The target is a HIT family protein from Actinomycetes.

Target sequence: MTNIDVPVWDPCPFCQYLSGEREYSILWRDERVAILVTREQRGKSHVLVIPTAHKETVLALTDEESARLMVAVRQVAKAIVESSNSTAISIWQNNGLLADQKVPHVHFHVAGALDGGGTRRGEVRELSVADTEKIKEVLLDFFSID

Starting minibinder sequence: RRYRFEPWDDPDAIRAFLRLLLRINAARGDDDDIAAENARIRRYLPAIDNDDPDFDLRTVFNFLI

Backbone model:
């Protein structure tokens, strides 16, 4: 029901991470939302907040899903600020191939600003899951979904 | 309309998608972020074409996130 051009990948990589078919660091998961620690860190404690249901763009979300996602974004943003002593955070989300969406599953990026400001641009080194598990462990001390 | 690439762990599907990204990026001009993305894509394509044993196709999808 959307006119946004999104590449179709079947199975979707995010759905594979959520099912356990592919390993990924998952900070939180419930019936509506999951929070993953990305292997390409563009800011401090960079995470992805996603709906657990396969929704390709924000235009496909229900009001309830939209509200739940934004609450989760706020909650993990707070954990990032507290754990890193960050004074700024970036939140972004892309819809459509021309807006740089390359995977057909809604994902909100949440990242603390770097010490020099902003986020990393261009190519960043891909971390191992062991490395992202360490980032997850730090965030867990500060994260509360309640 | 959708660009369909299935299955996503198939080297031919990944190659086609990476070539699509290069075409799209060529129309978007000379941004530093676009140039870095194209350089990364141009490293992946020969690794896929040469069946490089040190290259994991899953790296492409981690990059795409």
């Amino acid at each position: 029901m959307t006119n946004i051009d999104v590449p179709v990948w079947d199975p979707c990589p995010f759905c594979q991470y959520l099912s356990g078919e592919r390993e990924y660091s998952i900070l939180w998961r419930d019936e509506r939302v999951a929070i993953l620690v990305t292997r390409e860190q563009r800011g401090k404690s960079h995470v992805l907040v996603i709906p657990t249901a396969h929704k390709e763009t924000v235009l496909a979300l229900t009001d309830e899903e939209s509200a739940r996602l934004m609450v989760a974004v706020r909650q993990v943003a707070k954990a990032i600020v507290e754990s890193s002593n960050s004074t700024a955070i970036s939140i972004w989300q892309n819809n459509g191939l021309l807006a740089d969406q390359k995977v057909p599953h809604v994902h909100f990026h949440v990242a603390g600003a770097l010490d020099g400001g902003g986020t990393r641009r261009g190519e960043v080194r891909e971390l191992s899951v062991a490395d992202t598990e360490k980032i997850k462990e730090v965030l867990l001390d500060f994260f509360s979904i309640d | 309309r959708r660009y369909r690439f299935e299955p996503w762990d198939d080297p031919d599907a990944i190659r086609a998608f990476l070539r699509l990204l290069l075409r799209i990026n060529a129309a978007r001009g000379d941004d530093d972020d676009i140039a870095a993305e194209n350089a990364r894509i141009r490293r992946y394509l020969p690794a896929i074409d040469n069946d490089d044993p040190d290259f994991d196709l899953r790296t492409v999808f981690n990059f795409l996130i």

All structures and binding effects described here are computed predictions, not measurements.

## Variant 1

Q: What do R1F in the binder's opening loop, R40N in helix 2, and T59Y and L64K in helix 3 do together?

A: Predicted binding is weaker. Neither design docks convincingly, so contacts cannot say why. The starting design remains the reference.

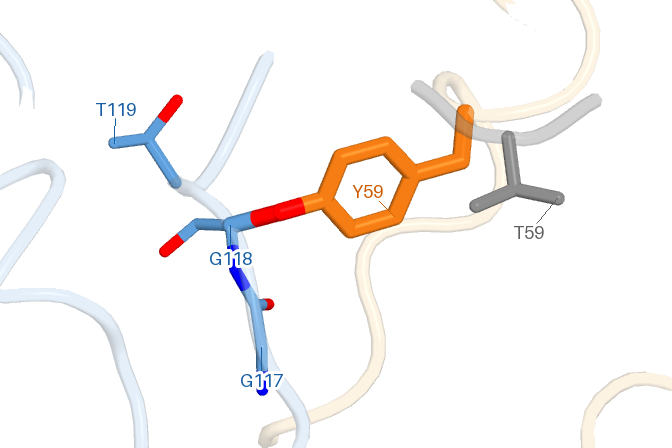
T59Y near target G117, G118 and T119, with the old binder overlaid on the new pose (old side chain gray, new orange, target blue). Throughout, dashed lines are the polar contacts of just the one model drawn; only those that persist from model to model count as bonds in the text.

## Variant 2

Q: What about the loop mutations Y3N, R4H and D9R, with R28H in helix 1?

A: The model rates this variant less likely to bind, and it is dropped. There is still no reliable pose to interpret.

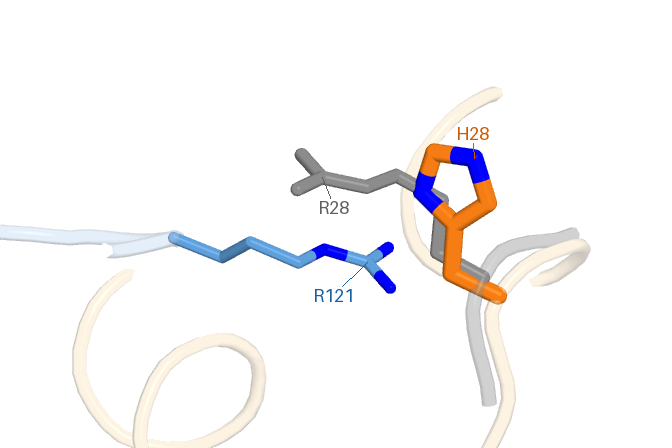
R28H near target R121, with the old binder overlaid on the new pose.

## Variant 3

Q: How does R43M in helix 2 fare?

A: It is predicted to be damaging and is discarded. A positive charge is lost, but the uncertain placement leaves its role unknown.

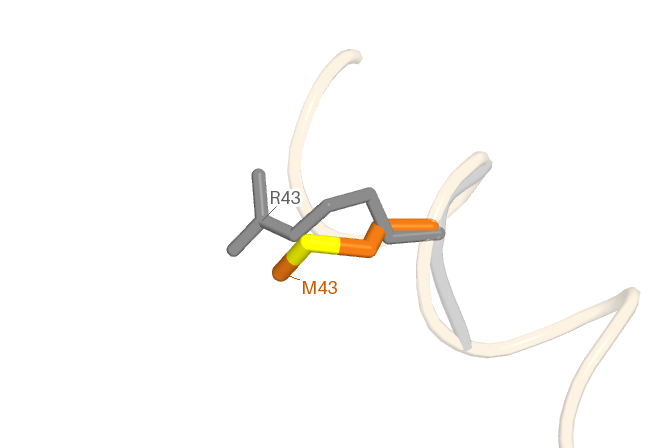
R43M, with the old binder overlaid on the new pose and no target residue nearby.

## Variant 4

Q: What follows from F17L in helix 1?

A: The modelled interaction gets weaker, so F17 stays. Leucine is smaller and lacks the aromatic ring, but no dependable contacts explain the result.

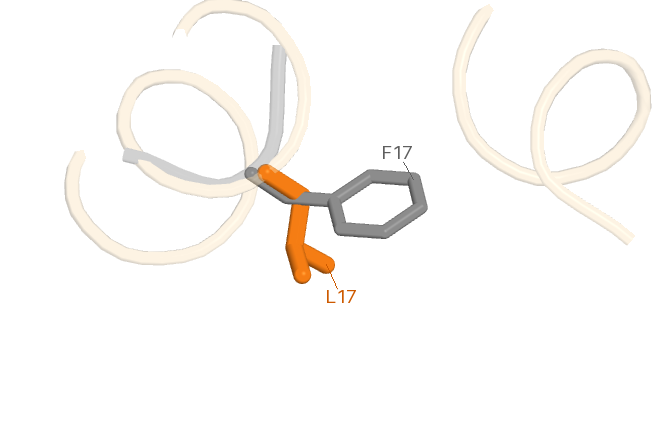
F17L, with the old binder overlaid on the new pose and no target residue nearby.

## Variant 5

Q: What do D33H in helix 2 and F63Y in helix 3 do?

A: Predicted binding is about the same. The pose remains unresolved, and neither mutation is kept.

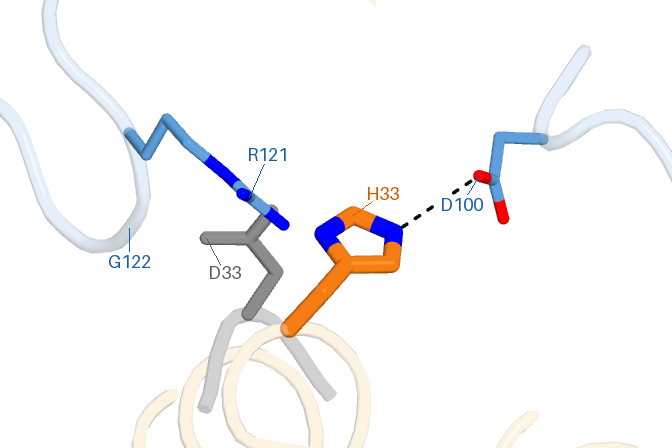
D33H near target D100, R121 and G122.

## Variant 6

Q: What happens with the charge reversal R58E in helix 3?

A: Predicted binding is far stronger, and this becomes the reference. A credible pose appears, with binder E58 forming a salt bridge to target R22 and a hydrogen bond to target Y17. The old arginine was probably repelled by R22.

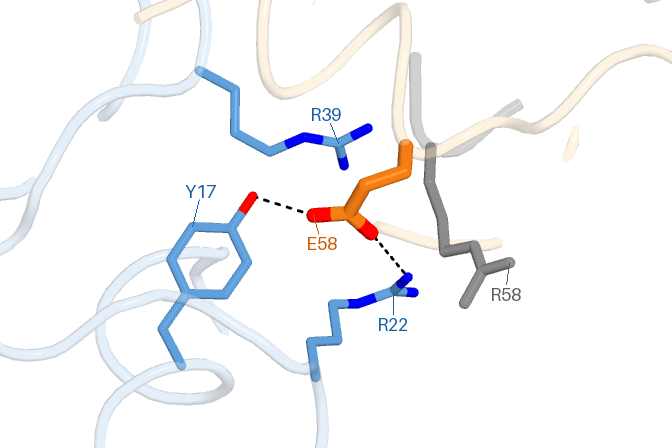
R58E near target Y17, R22 and R39.

## Variant 7

Q: How does the loop mutation E6R fare alongside E58Y, F61E and N62R in helix 3?

A: The set is predicted to be severely damaging and is rejected. The pose becomes unreliable. In the reference, binder E58 pairs with target R22, F61 rests against target P13 and R22, and N62 touches target R39 and hydrogen-bonds to target E126. Disturbing that cluster may be responsible, but no mutation can be singled out.

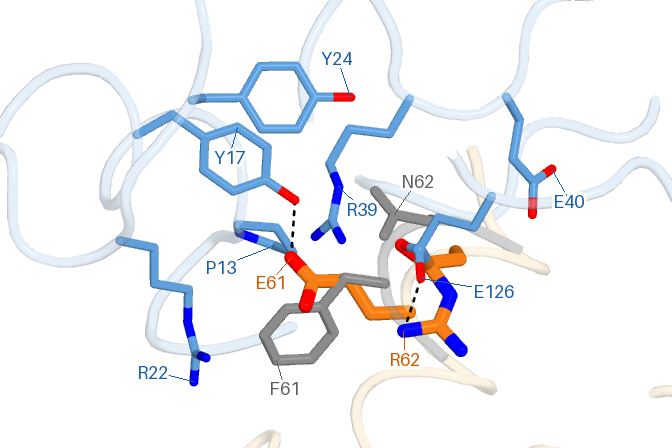
N62R and F61E near target P13, Y17, R22, R39 and E126.

## Variant 8

Q: What do E6G in the opening loop and F61L in helix 3 do?

A: The pair is predicted to be advantageous, and both are carried forward. Binder E6 sat against the like-charged target D10, whereas glycine only grazes target W9 and D10. L61 preserves the packing on target P13 and R22, and binder I65 now reaches target Y17. Relieved repulsion may help, though the mutations are not tested separately.

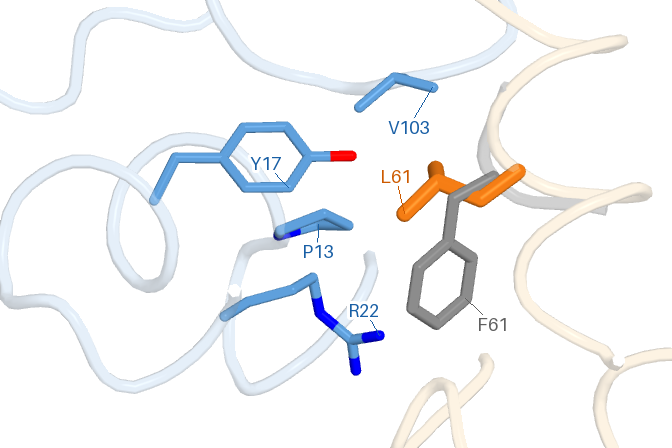
F61L near target P13, Y17, R22 and V103.

## Variant 9

Q: What about G6P in the loop with R28K in helix 1?

A: Predicted binding is weaker, and the reference stands. Binder K28 keeps the salt bridge to target D100, and P6 skims target W9 and D10 as glycine did. Elsewhere, binder P7 gains contact with target P11, while binder I65 loses a backbone hydrogen bond to target H107. Proline's rigidity might shift the fit.

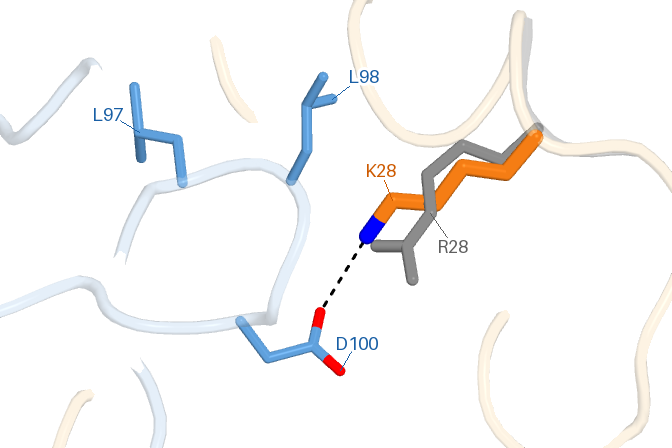
R28K near target L97, L98 and D100.

## Variant 10

Q: What is the effect of L64F in helix 3?

A: It is predicted to be tolerated, but is not adopted here. Either hydrophobic side chain lies against target K102, and binder W8 trades contact with target R22 for P13.

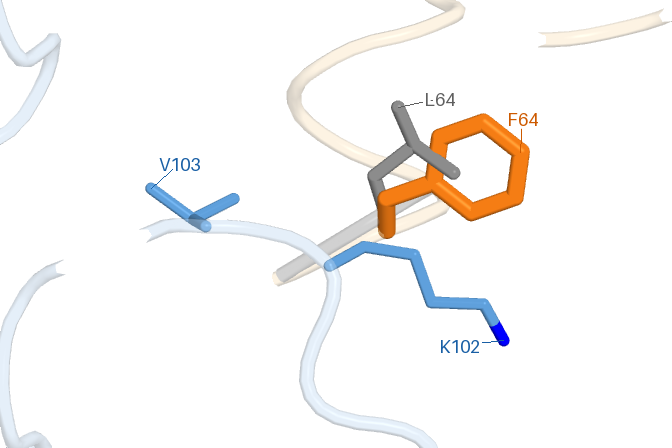
L64F near target K102 and V103.

## Variant 11

Q: How does F63K in helix 3 fare?

A: By the model, the variant is far less likely to bind, so F63 stays. No trustworthy pose survives. The ring only brushed target E40, which hardly explains the loss; it may instead support the binder's own fold.

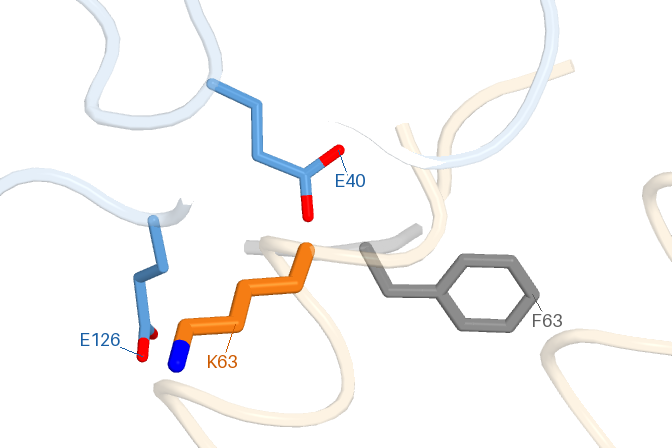
F63K near target E40 and E126, with the variant overlaid on the earlier pose.

## Variant 12

Q: What does the charge reversal R40E in helix 2 do?

A: The modelled interaction is essentially unchanged, and the arginine is retained. It forms a salt bridge with target E40 but sits near the positive target R42. Glutamate gives up both and lies against the negative target E123, while binder F63 gains packing and a backbone hydrogen bond with target E40. These changes may offset each other.

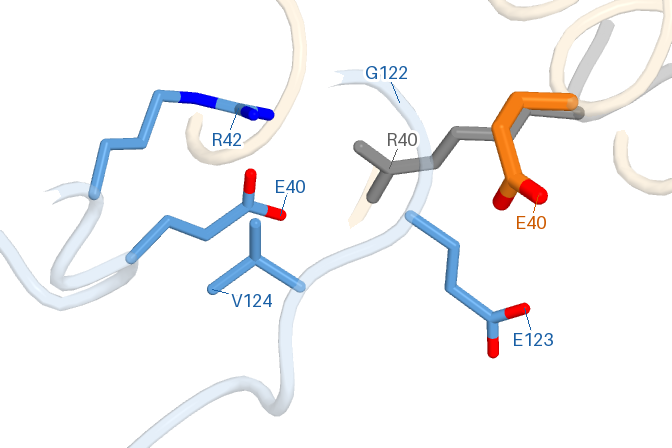
Binder R40E near target E40, R42 and E123.

## Variant 13

Q: What comes of R4Y and P7S in the loop, with T59S and L64F in helix 3?

A: Predicted binding is stronger, and all four enter the reference. Binder Y4 lies across target V8 and D10, where arginine touched only V8. S7 stays peripheral, S59 preserves the hydrogen bond to target E126, and F64 still meets target K102.

The backbone hydrogen bond with target D10 moves from binder F5 to G6, and binder D9 gains a salt bridge to target R22. Since L64F alone was neutral, the resettled loop is a plausible, unproven cause.

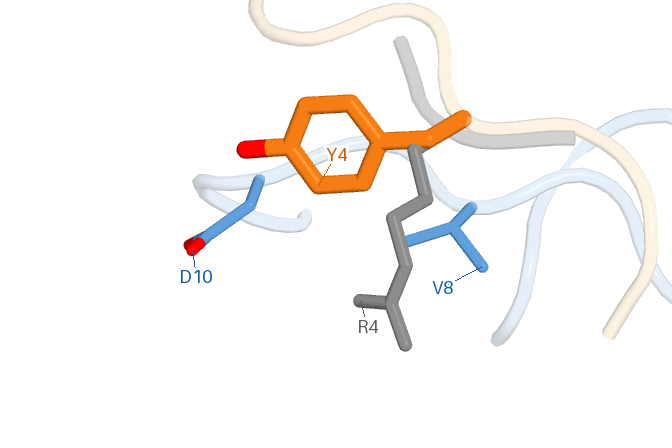
R4Y near target V8 and D10.

## Variant 14

Q: What about R2V in the loop, with R28Y, E37F and F64N in helices 1, 2 and 3 respectively?

A: The modelled interaction gets much weaker, and the set is discarded. The binder no longer docks reliably. Its R2 scarcely reached target D5, but R28 and E37 formed salt bridges with target D100 and K102 respectively, and F64 leaned on K102. Stripping this charged patch of partners may explain the loss.

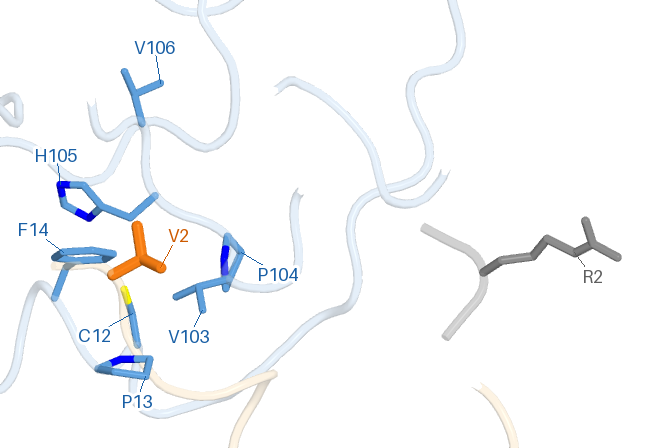
R2V near target C12, P13, F14 and V103 to V106, with the variant overlaid on the earlier pose.

## Variant 15

Q: What do G6V in the loop and S59Y in helix 3 do?

A: They are predicted to be strongly damaging and are not kept. Binder Y59 touches target E126 but loses serine's hydrogen bond. V6 adds packing on target W9 and backbone bonding to target V8, yet binder Y3 loses its backbone bond to V8, and Y4 shifts its packing to target P7 and L97. Either the rearranged loop or the bulkier residue 59 could be responsible.

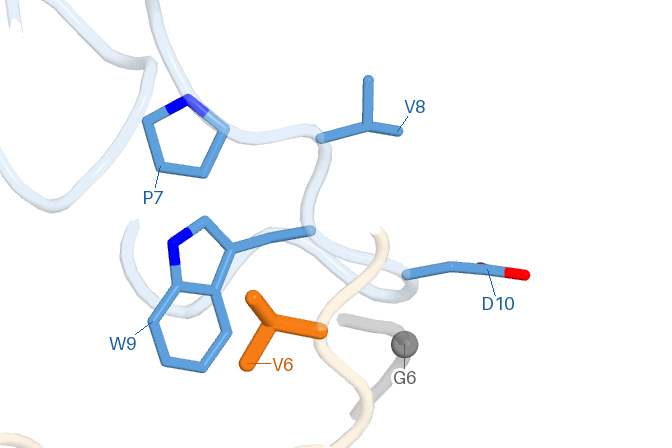
G6V near target P7, V8, W9 and D10.

## Variant 16

Q: How do L20M in helix 1 and E58Q in helix 3 fare?

A: Predicted binding barely changes, and the reference stays. Binder M20 packs against target L97, which leucine scarcely reached. Q58 replaces the salt bridge to target R22 with a hydrogen bond. A neutral polar partner may therefore suffice, unless M20 masks a loss.

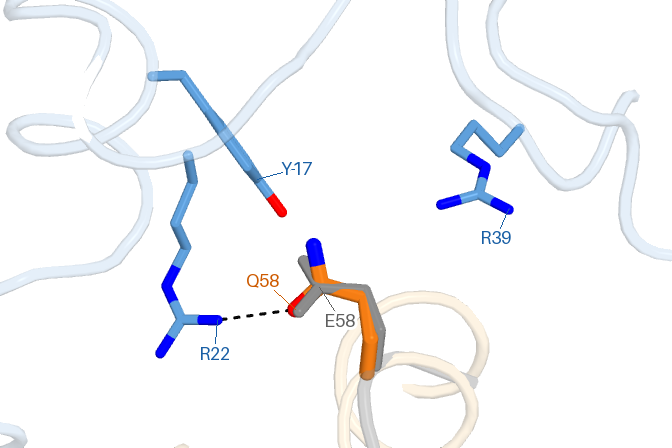
E58Q near target Y17, R22 and R39.

## The final design

Variant 13 is the best overall, carrying R4Y, E6G, P7S, R58E, T59S, F61L and L64F. It has a confidently modelled interface and far stronger predicted binding than the start.

Final sequence: RRYYFGSWDDPDAIRAFLRLLLRINAARGDDDDIAAENARIRRYLPAIDNDDPDFDLESVLNFFI

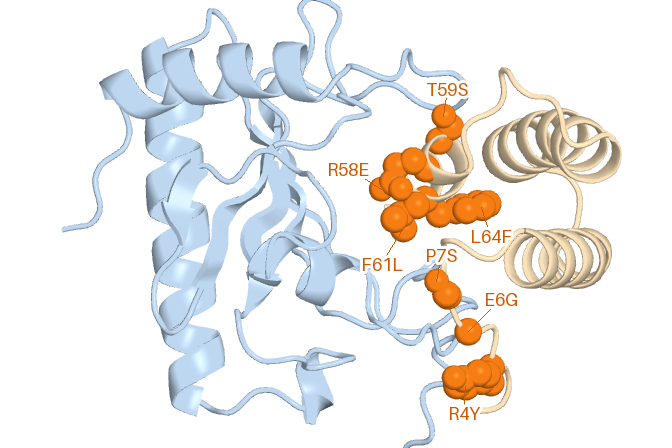
The final complex, with the target pale blue, the binder pale orange and mutated side chains as orange spheres.

## What the target wants

The predictions favor an acidic, or possibly neutral polar, residue at binder position 58, facing target R22. Nearby, they favor hydrophobic residues at 61 against target P13 and at 64 against target K102, with small hydrogen-bonding side chains at 59 and 62 for target E126. Binder I65 rests on target F14, Y17 and L48, its backbone bonding to H107 and H109.

The favored opening loop pairs its backbone with target V8 and D10, using aromatics at 3 to 5 and glycine at 6. In the model, binder F5, W8, I14 and F17 gather around target W9, while binder R28, E37 and R43 complement target D100, K102 and E123 respectively.

The predictions argue against arginine at 58 and lysine at 63. Proline or valine at 6, tyrosine at 59, and removing the charges at 28 and 37 also look risky, though these were tested only in combinations.